Biochemist: Which surface of the target, a YCII-related domain-containing protein from Prochlorococcus, does this nanobody cover?

Target: MPFFVKTEIIKKEYLINNDLKRKIINEHIDWVKKLKKEGINIKSGFLVDELNRPGDGGLLILEMNNYRNALKIIKNDPMIKNDLVEWKLNEWVDPNKSI

Starting nanobody: EVQLVESGGGLVQPGGSLRLSCAASGRTVSDLTMAWYRQAPGKGRELVAGILGNGPTHYADSVKGRFTISRDNAKNTLYLQMNSLRPEDTAVYYCAAMEAEWFHFNWDDPDDYEYWGQGTLVTVSS

Structural biologist: A patch of helices, strands and loops, reached by CDR2 and CDR3. All structures and binding outcomes here are computed, with no experiment behind them. Numbering is sequential along each chain. Each round edits the template, the best nanobody so far.

Biochemist: With proline in place of Phe103, in CDR3, would you call it a stronger or weaker binder?

Structural biologist: Neither; the prediction is comparable, so the template stays. Phenylalanine rests against target His28, Phe46 and Met79. Proline keeps Phe46 and trades the others for Ile25, suggesting that the phenyl ring is dispensable.

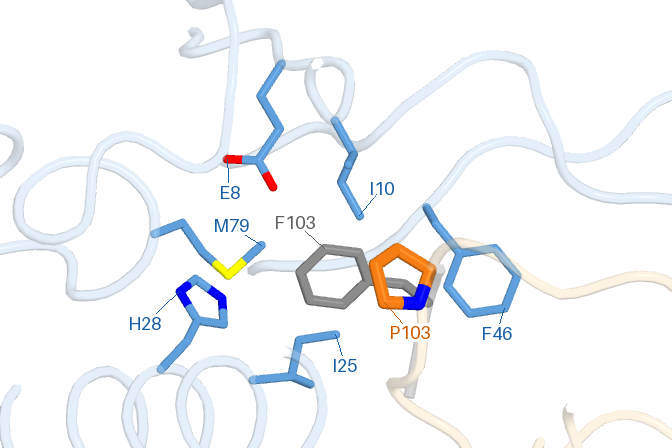
Proline (orange) in place of Phe103 (gray), with target Ile25, His28, Phe46 and Met79 (blue). The close-ups each come from a single predicted structure, whose polar contacts are dashed; the description keeps to bonds found in a majority of the models.

Biochemist: Would tyrosine in place of Asp112, also in CDR3, make it bind any differently?

Structural biologist: Yes, more weakly, by prediction. Aspartate grazes target Asn18, Lys21 and Arg22, while the variant cannot be placed reliably. Negative charge probably suits those basic neighbours.

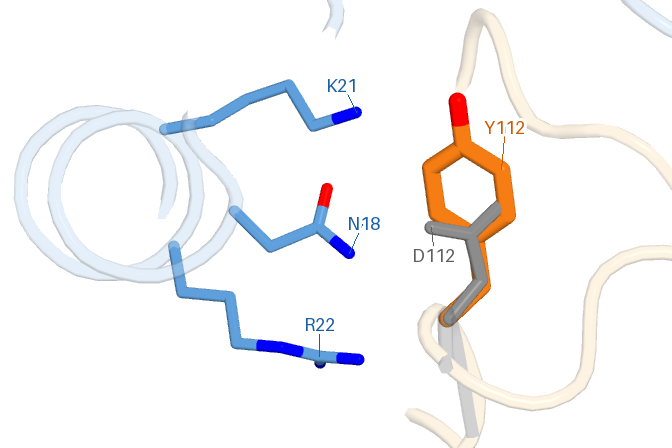
Tyrosine in place of Asp112, overlaid on the template's pose, with target Asn18, Lys21 and Arg22.

Biochemist: True or false: proline in place of Leu52, in CDR2, loosens binding.

Structural biologist: True, as modelled. Leucine leans on target Phe46; with proline, no convincing complex emerges. It may shorten that hydrophobic reach or strain the backbone.

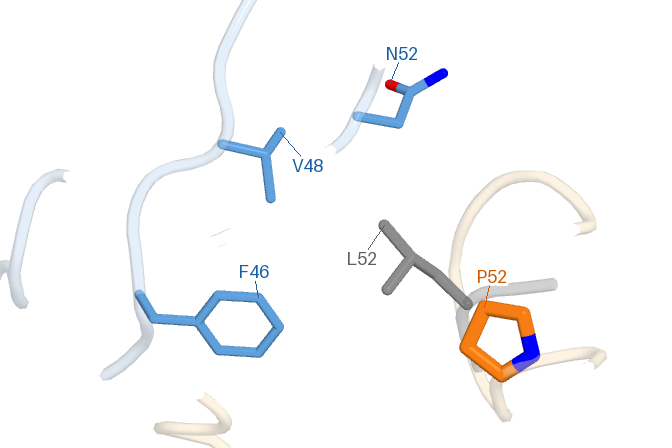
Proline in place of Leu52, with target Phe46, Val48 and Asn52.

Biochemist: How does binding shift, if at all, with glycine in place of Phe103?

Structural biologist: Predicted binding shifts upward, and this becomes the template. Glycine gives up the ring's packing against target His28, Phe46 and Met79, merely brushing Phe46 and Pro54. Those contacts don't explain the gain.

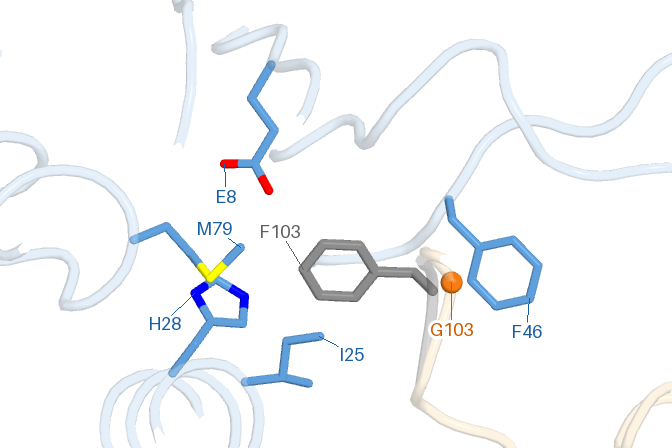
Glycine in place of Phe103, with target His28, Phe46 and Met79.

Biochemist: What is the expected effect of methionine in place of His104, in CDR3?

Structural biologist: It is expected to diminish binding. Histidine lies against target Ile10 and Ile25, and the variant's placement is uncertain. Hydrophobicity alone seems insufficient, even beside isoleucines.

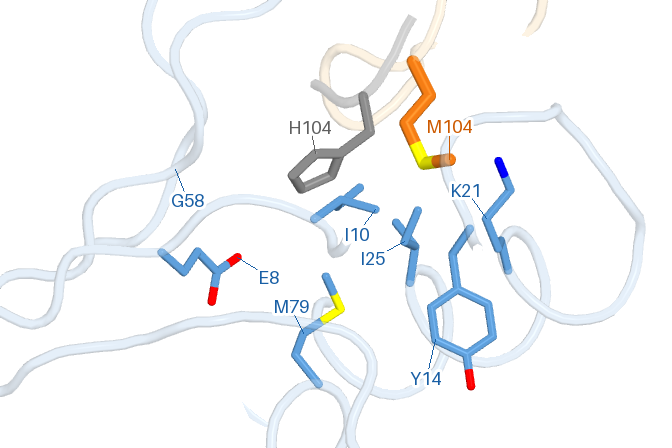
Methionine in place of His104, with target Glu8, Ile10 and Ile25.

Biochemist: Would glutamate in place of Trp107, in CDR3, give me a better binder?

Structural biologist: No, a far worse one is predicted, with no dependable pose. Tryptophan hydrogen-bonds to the target's Asn52 backbone and lies along Arg53. Glutamate might attract arginine, but offers neither the broad ring nor its hydrogen-bond donor.

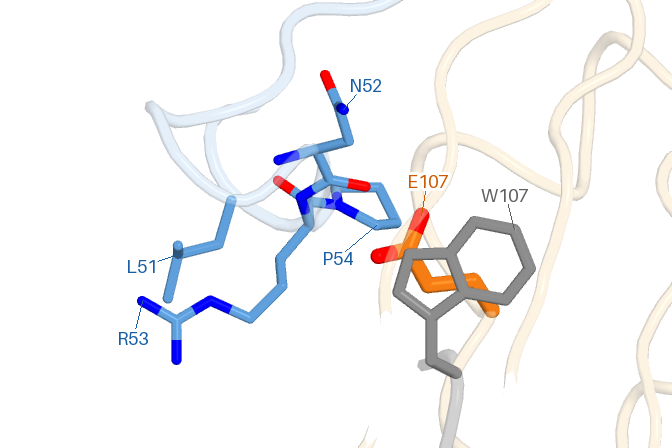
Glutamate in place of Trp107, overlaid on the template's pose, with target Asn52 and Arg53.

Biochemist: Stronger or weaker with isoleucine in place of Phe105, in CDR3?

Structural biologist: Much weaker, as computed. Phenylalanine nestles against target Phe46 and Pro54, whereas the variant finds no clear position. A branched side chain probably cannot reproduce the flat ring's fit.

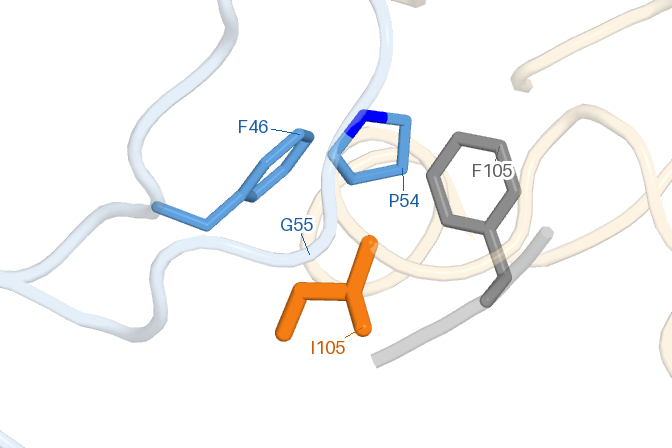
Isoleucine in place of Phe105, overlaid on the template's pose, with target Phe46 and Pro54.

Biochemist: Would aspartate in place of Glu114, in CDR3, alter binding?

Structural biologist: Yes, predicted binding falls sharply, and the pose becomes doubtful. Glutamate only skims target Arg22, and aspartate keeps the charge on a shorter side chain. So light a contact hardly explains the loss.

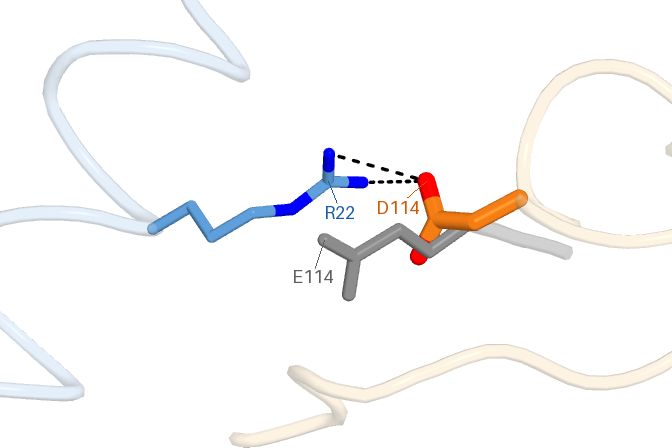
Aspartate in place of Glu114, with target Arg22.

Biochemist: True or false: with aspartate in place of Leu52, it binds less tightly.

Structural biologist: True, far less tightly in the prediction, with no trustworthy arrangement. A charge replaces leucine's nonpolar contact with target Phe46. Together with proline's result, that suggests a need for hydrophobic reach.

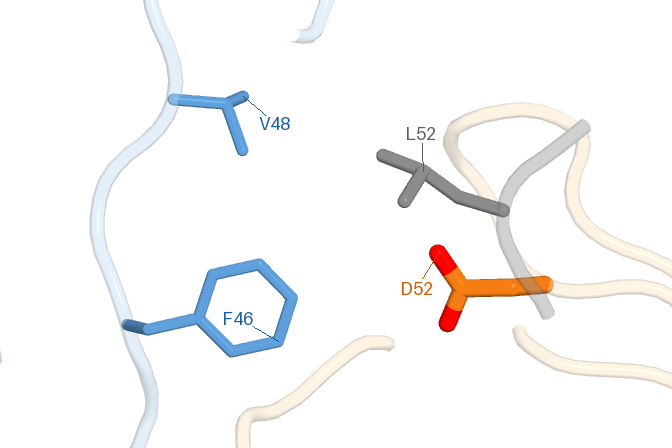
Aspartate in place of Leu52, with target Phe46 and Val48.

Biochemist: Does binding shift with methionine in place of Phe105?

Structural biologist: Steeply downward, as modelled. The ring that meets target Phe46 and Pro54 is gone, and the complex is poorly defined. Flexible methionine apparently cannot stand in for it either.

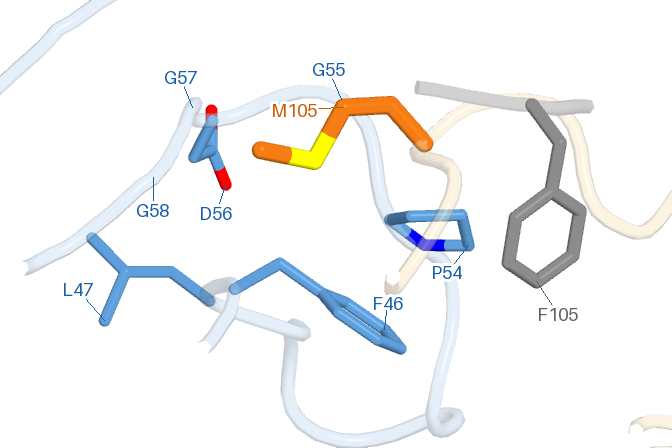
Methionine in place of Phe105, overlaid on the template's pose, with target Phe46 and Pro54.

Biochemist: What should I expect from threonine in place of Gly103?

Structural biologist: Expect greatly diminished binding. Glycine scarcely reaches target Phe46 and Pro54, and the variant has no settled placement. Since phenylalanine and proline are accommodated, threonine's branching near the backbone may matter more than its size.

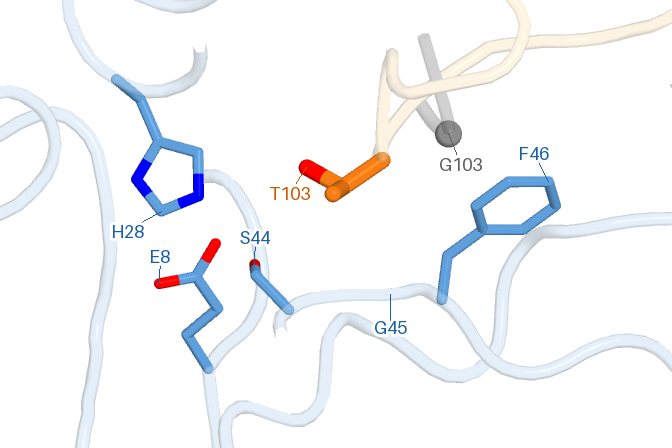
Threonine in place of Gly103, with target Glu8, His28 and Phe46.

Biochemist: Would ordering valine in place of His58, in CDR2, get me a better binder?

Structural biologist: No, a worse one by prediction, with an uncertain pose. Histidine hydrogen-bonds to the target's Leu51 backbone and sits against Arg53. Valine's side chain cannot form that bond, which may explain the drop.

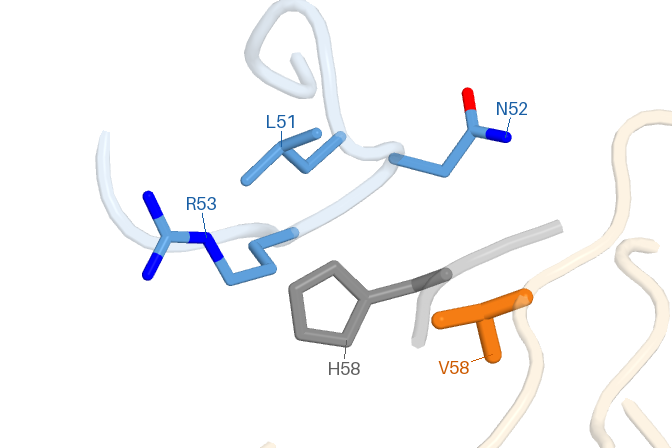
Valine in place of His58, with target Leu51, Asn52 and Arg53.

Biochemist: Is it stronger or weaker with tyrosine in place of Glu114?

Structural biologist: Predicted to be far weaker, without a credible pose. Losing the charge near target Arg22 cannot be the whole reason, because aspartate also fares badly. Glutamate may help shape CDR3.

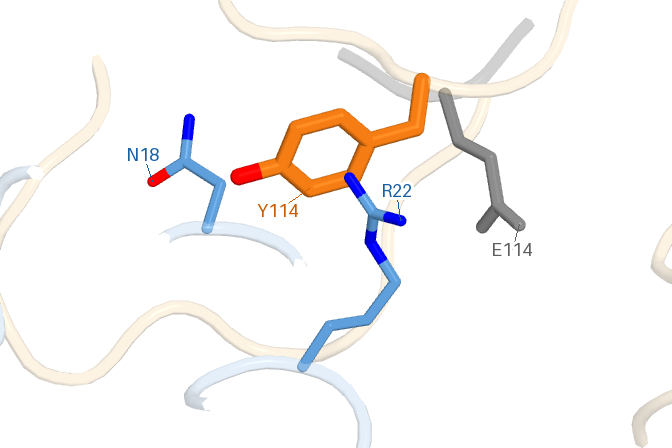
Tyrosine in place of Glu114, with target Asn18 and Arg22.

Biochemist: Would it bind any differently with arginine in place of Pro56, in CDR2?

Structural biologist: Essentially no differently, as computed, so the template keeps proline. Both residues rest on target Asn52, a contact that seems to tolerate quite different side chains.

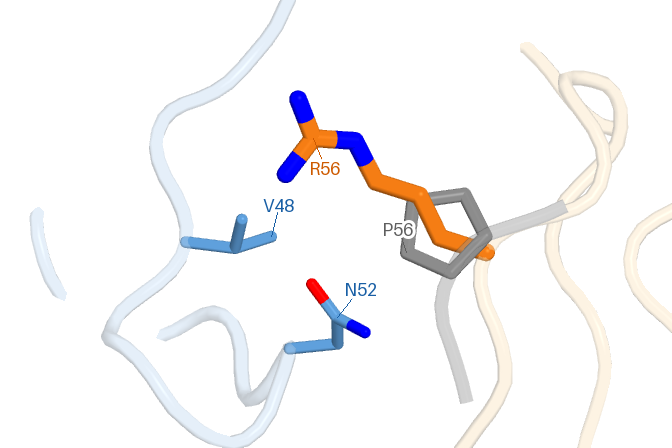
Arginine in place of Pro56, with target Val48 and Asn52.

Biochemist: True or false: methionine in place of Trp102, in CDR3, weakens binding.

Structural biologist: False; it is predicted to bind more tightly, and joins Gly103 in the template. Methionine keeps the packing against target Arg22 and Ile25 but drops tryptophan's hydrogen bond to Asn26. Binder His104 gains a hydrogen bond to target Glu8 and packing with Glu8 and Ile9, while binder Asp112 loses a backbone hydrogen bond to target Arg22. The slimmer side chain may let CDR3 settle differently.

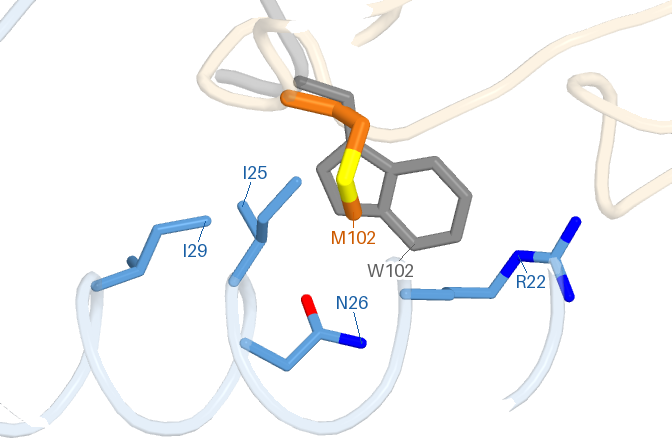
Methionine in place of Trp102, with target Arg22, Ile25 and Asn26.

Biochemist: Which way, if any, does binding move with isoleucine in place of Tyr113, in CDR3?

Structural biologist: Far downward, in the prediction. Either residue makes only glancing contact with target Arg22. Binder Trp107 picks up target Pro54, and binder His104 loses target Ile9. These small changes leave the large loss unexplained.

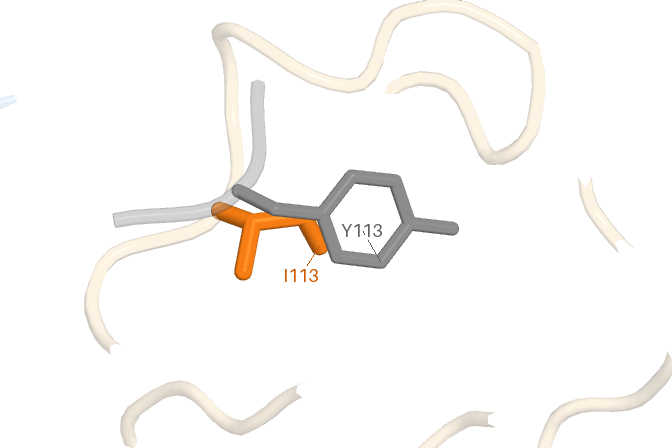
Isoleucine in place of Tyr113, with no target residue near enough to draw.

Biochemist: What effect do you expect from glutamate in place of His104?

Structural biologist: Much weaker binding is expected. Histidine hydrogen-bonds to target Glu8, makes a backbone hydrogen bond with Lys21, and packs among Glu8, Ile9, Ile10, Ile25 and Gly57. Glutamate retains only Ile10, and is probably repelled by Glu8. Binder Asp112 also exchanges its salt bridge with target Lys21 for a backbone hydrogen bond to Arg22.

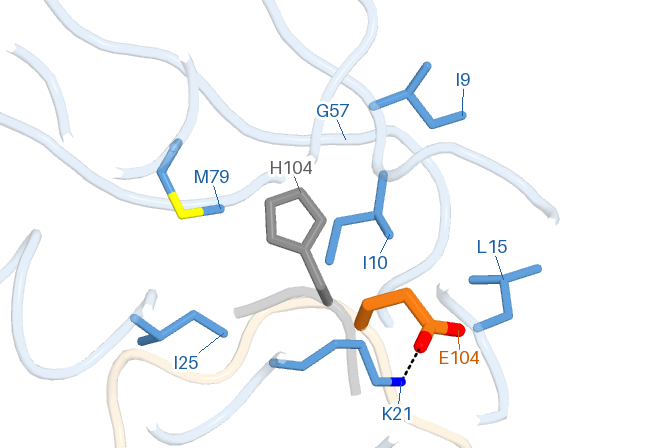
Glutamate in place of His104, with target Ile9, Ile10, Lys21 and Ile25.

Biochemist: On the current template, would methionine in place of Phe105 give me a better binder?

Structural biologist: No, again a far worse one is predicted, with no reliable placement. The ring's fit against target Phe46 and Pro54 appears to matter with either residue at binder position 102.

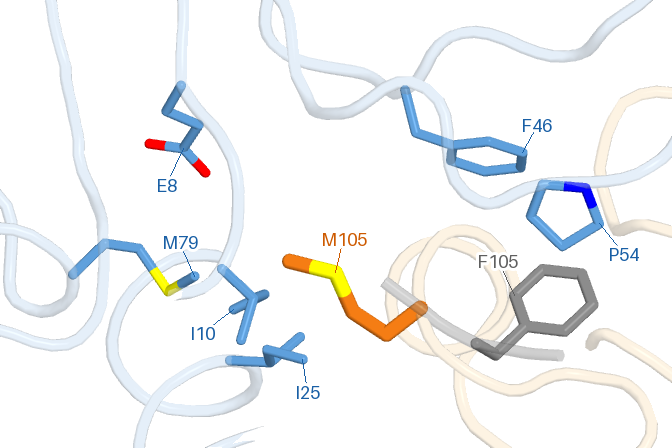
Methionine in place of Phe105, with target Phe46, Pro54 and Met79.

Biochemist: With histidine in place of Gly103, would you call it stronger or weaker?

Structural biologist: Stronger, as modelled, and the edit is kept. Glycine only grazes target Ile25 and Phe46. Histidine packs against both, plus His28 and Met79, and hydrogen-bonds to Glu8. It seems to fill phenylalanine's former space while adding a polar bond that phenylalanine cannot make. There are costs: binder His104 loses its packing with target Ile9 and its backbone hydrogen bond to Lys21, and binder Asp111 loses one to target Asn18.

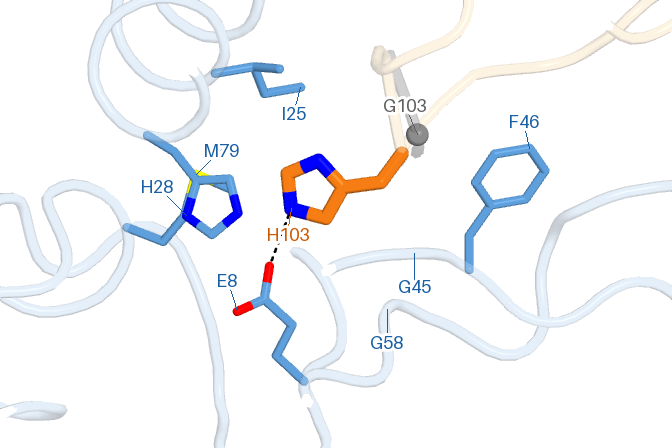
Histidine in place of Gly103, with target Glu8, Ile25, His28, Phe46 and Met79.

Biochemist: Which design ranks highest overall?

Structural biologist: The one with methionine in place of Trp102 and histidine in place of Phe103. Its predicted binding is far better than the starting nanobody's, though confidence in the interface is moderate.

Its sequence: EVQLVESGGGLVQPGGSLRLSCAASGRTVSDLTMAWYRQAPGKGRELVAGILGNGPTHYADSVKGRFTISRDNAKNTLYLQMNSLRPEDTAVYYCAAMEAEMHHFNWDDPDDYEYWGQGTLVTVSS

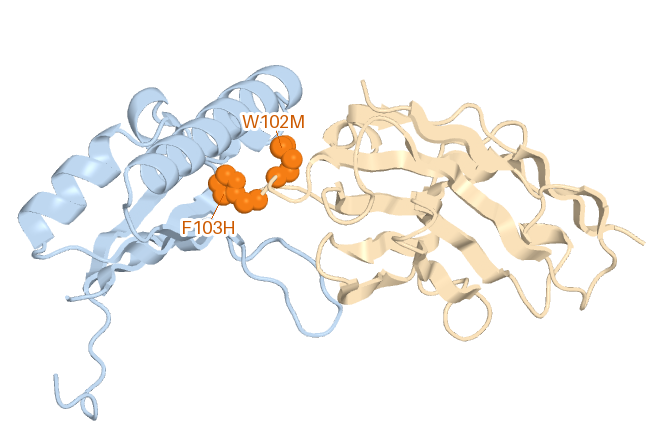
The whole complex, target pale blue and nanobody pale orange, with binder Met102 and His103 side chains as orange spheres.

Biochemist: So what does this target want from a binder?

Structural biologist: The predictions favor a CDR3 that combines packing with well-placed hydrogen bonds. They prefer flexible methionine at 102 against target Arg22 and Ile25, and histidines at 103 and 104, which touch hydrophobic residues while bonding to target Glu8. They favor an aromatic ring at 105 against target Phe46 and Pro54, tryptophan at 107 along target Asn52 and Arg53, and aspartate at 112 beside target Lys21. In CDR2, they favor hydrophobic leucine at 52 and hydrogen-bonding histidine at 58, while 56 accepts proline or arginine.

They argue against trading the rings at 58, 104, 105 and 107 for the aliphatic or acidic side chains tried, and against proline or aspartate at 52, threonine at 103 and tyrosine at 112. They also favor keeping binder Tyr113 and Glu114: both hardly meet the target, yet every replacement tried sharply lowers predicted binding.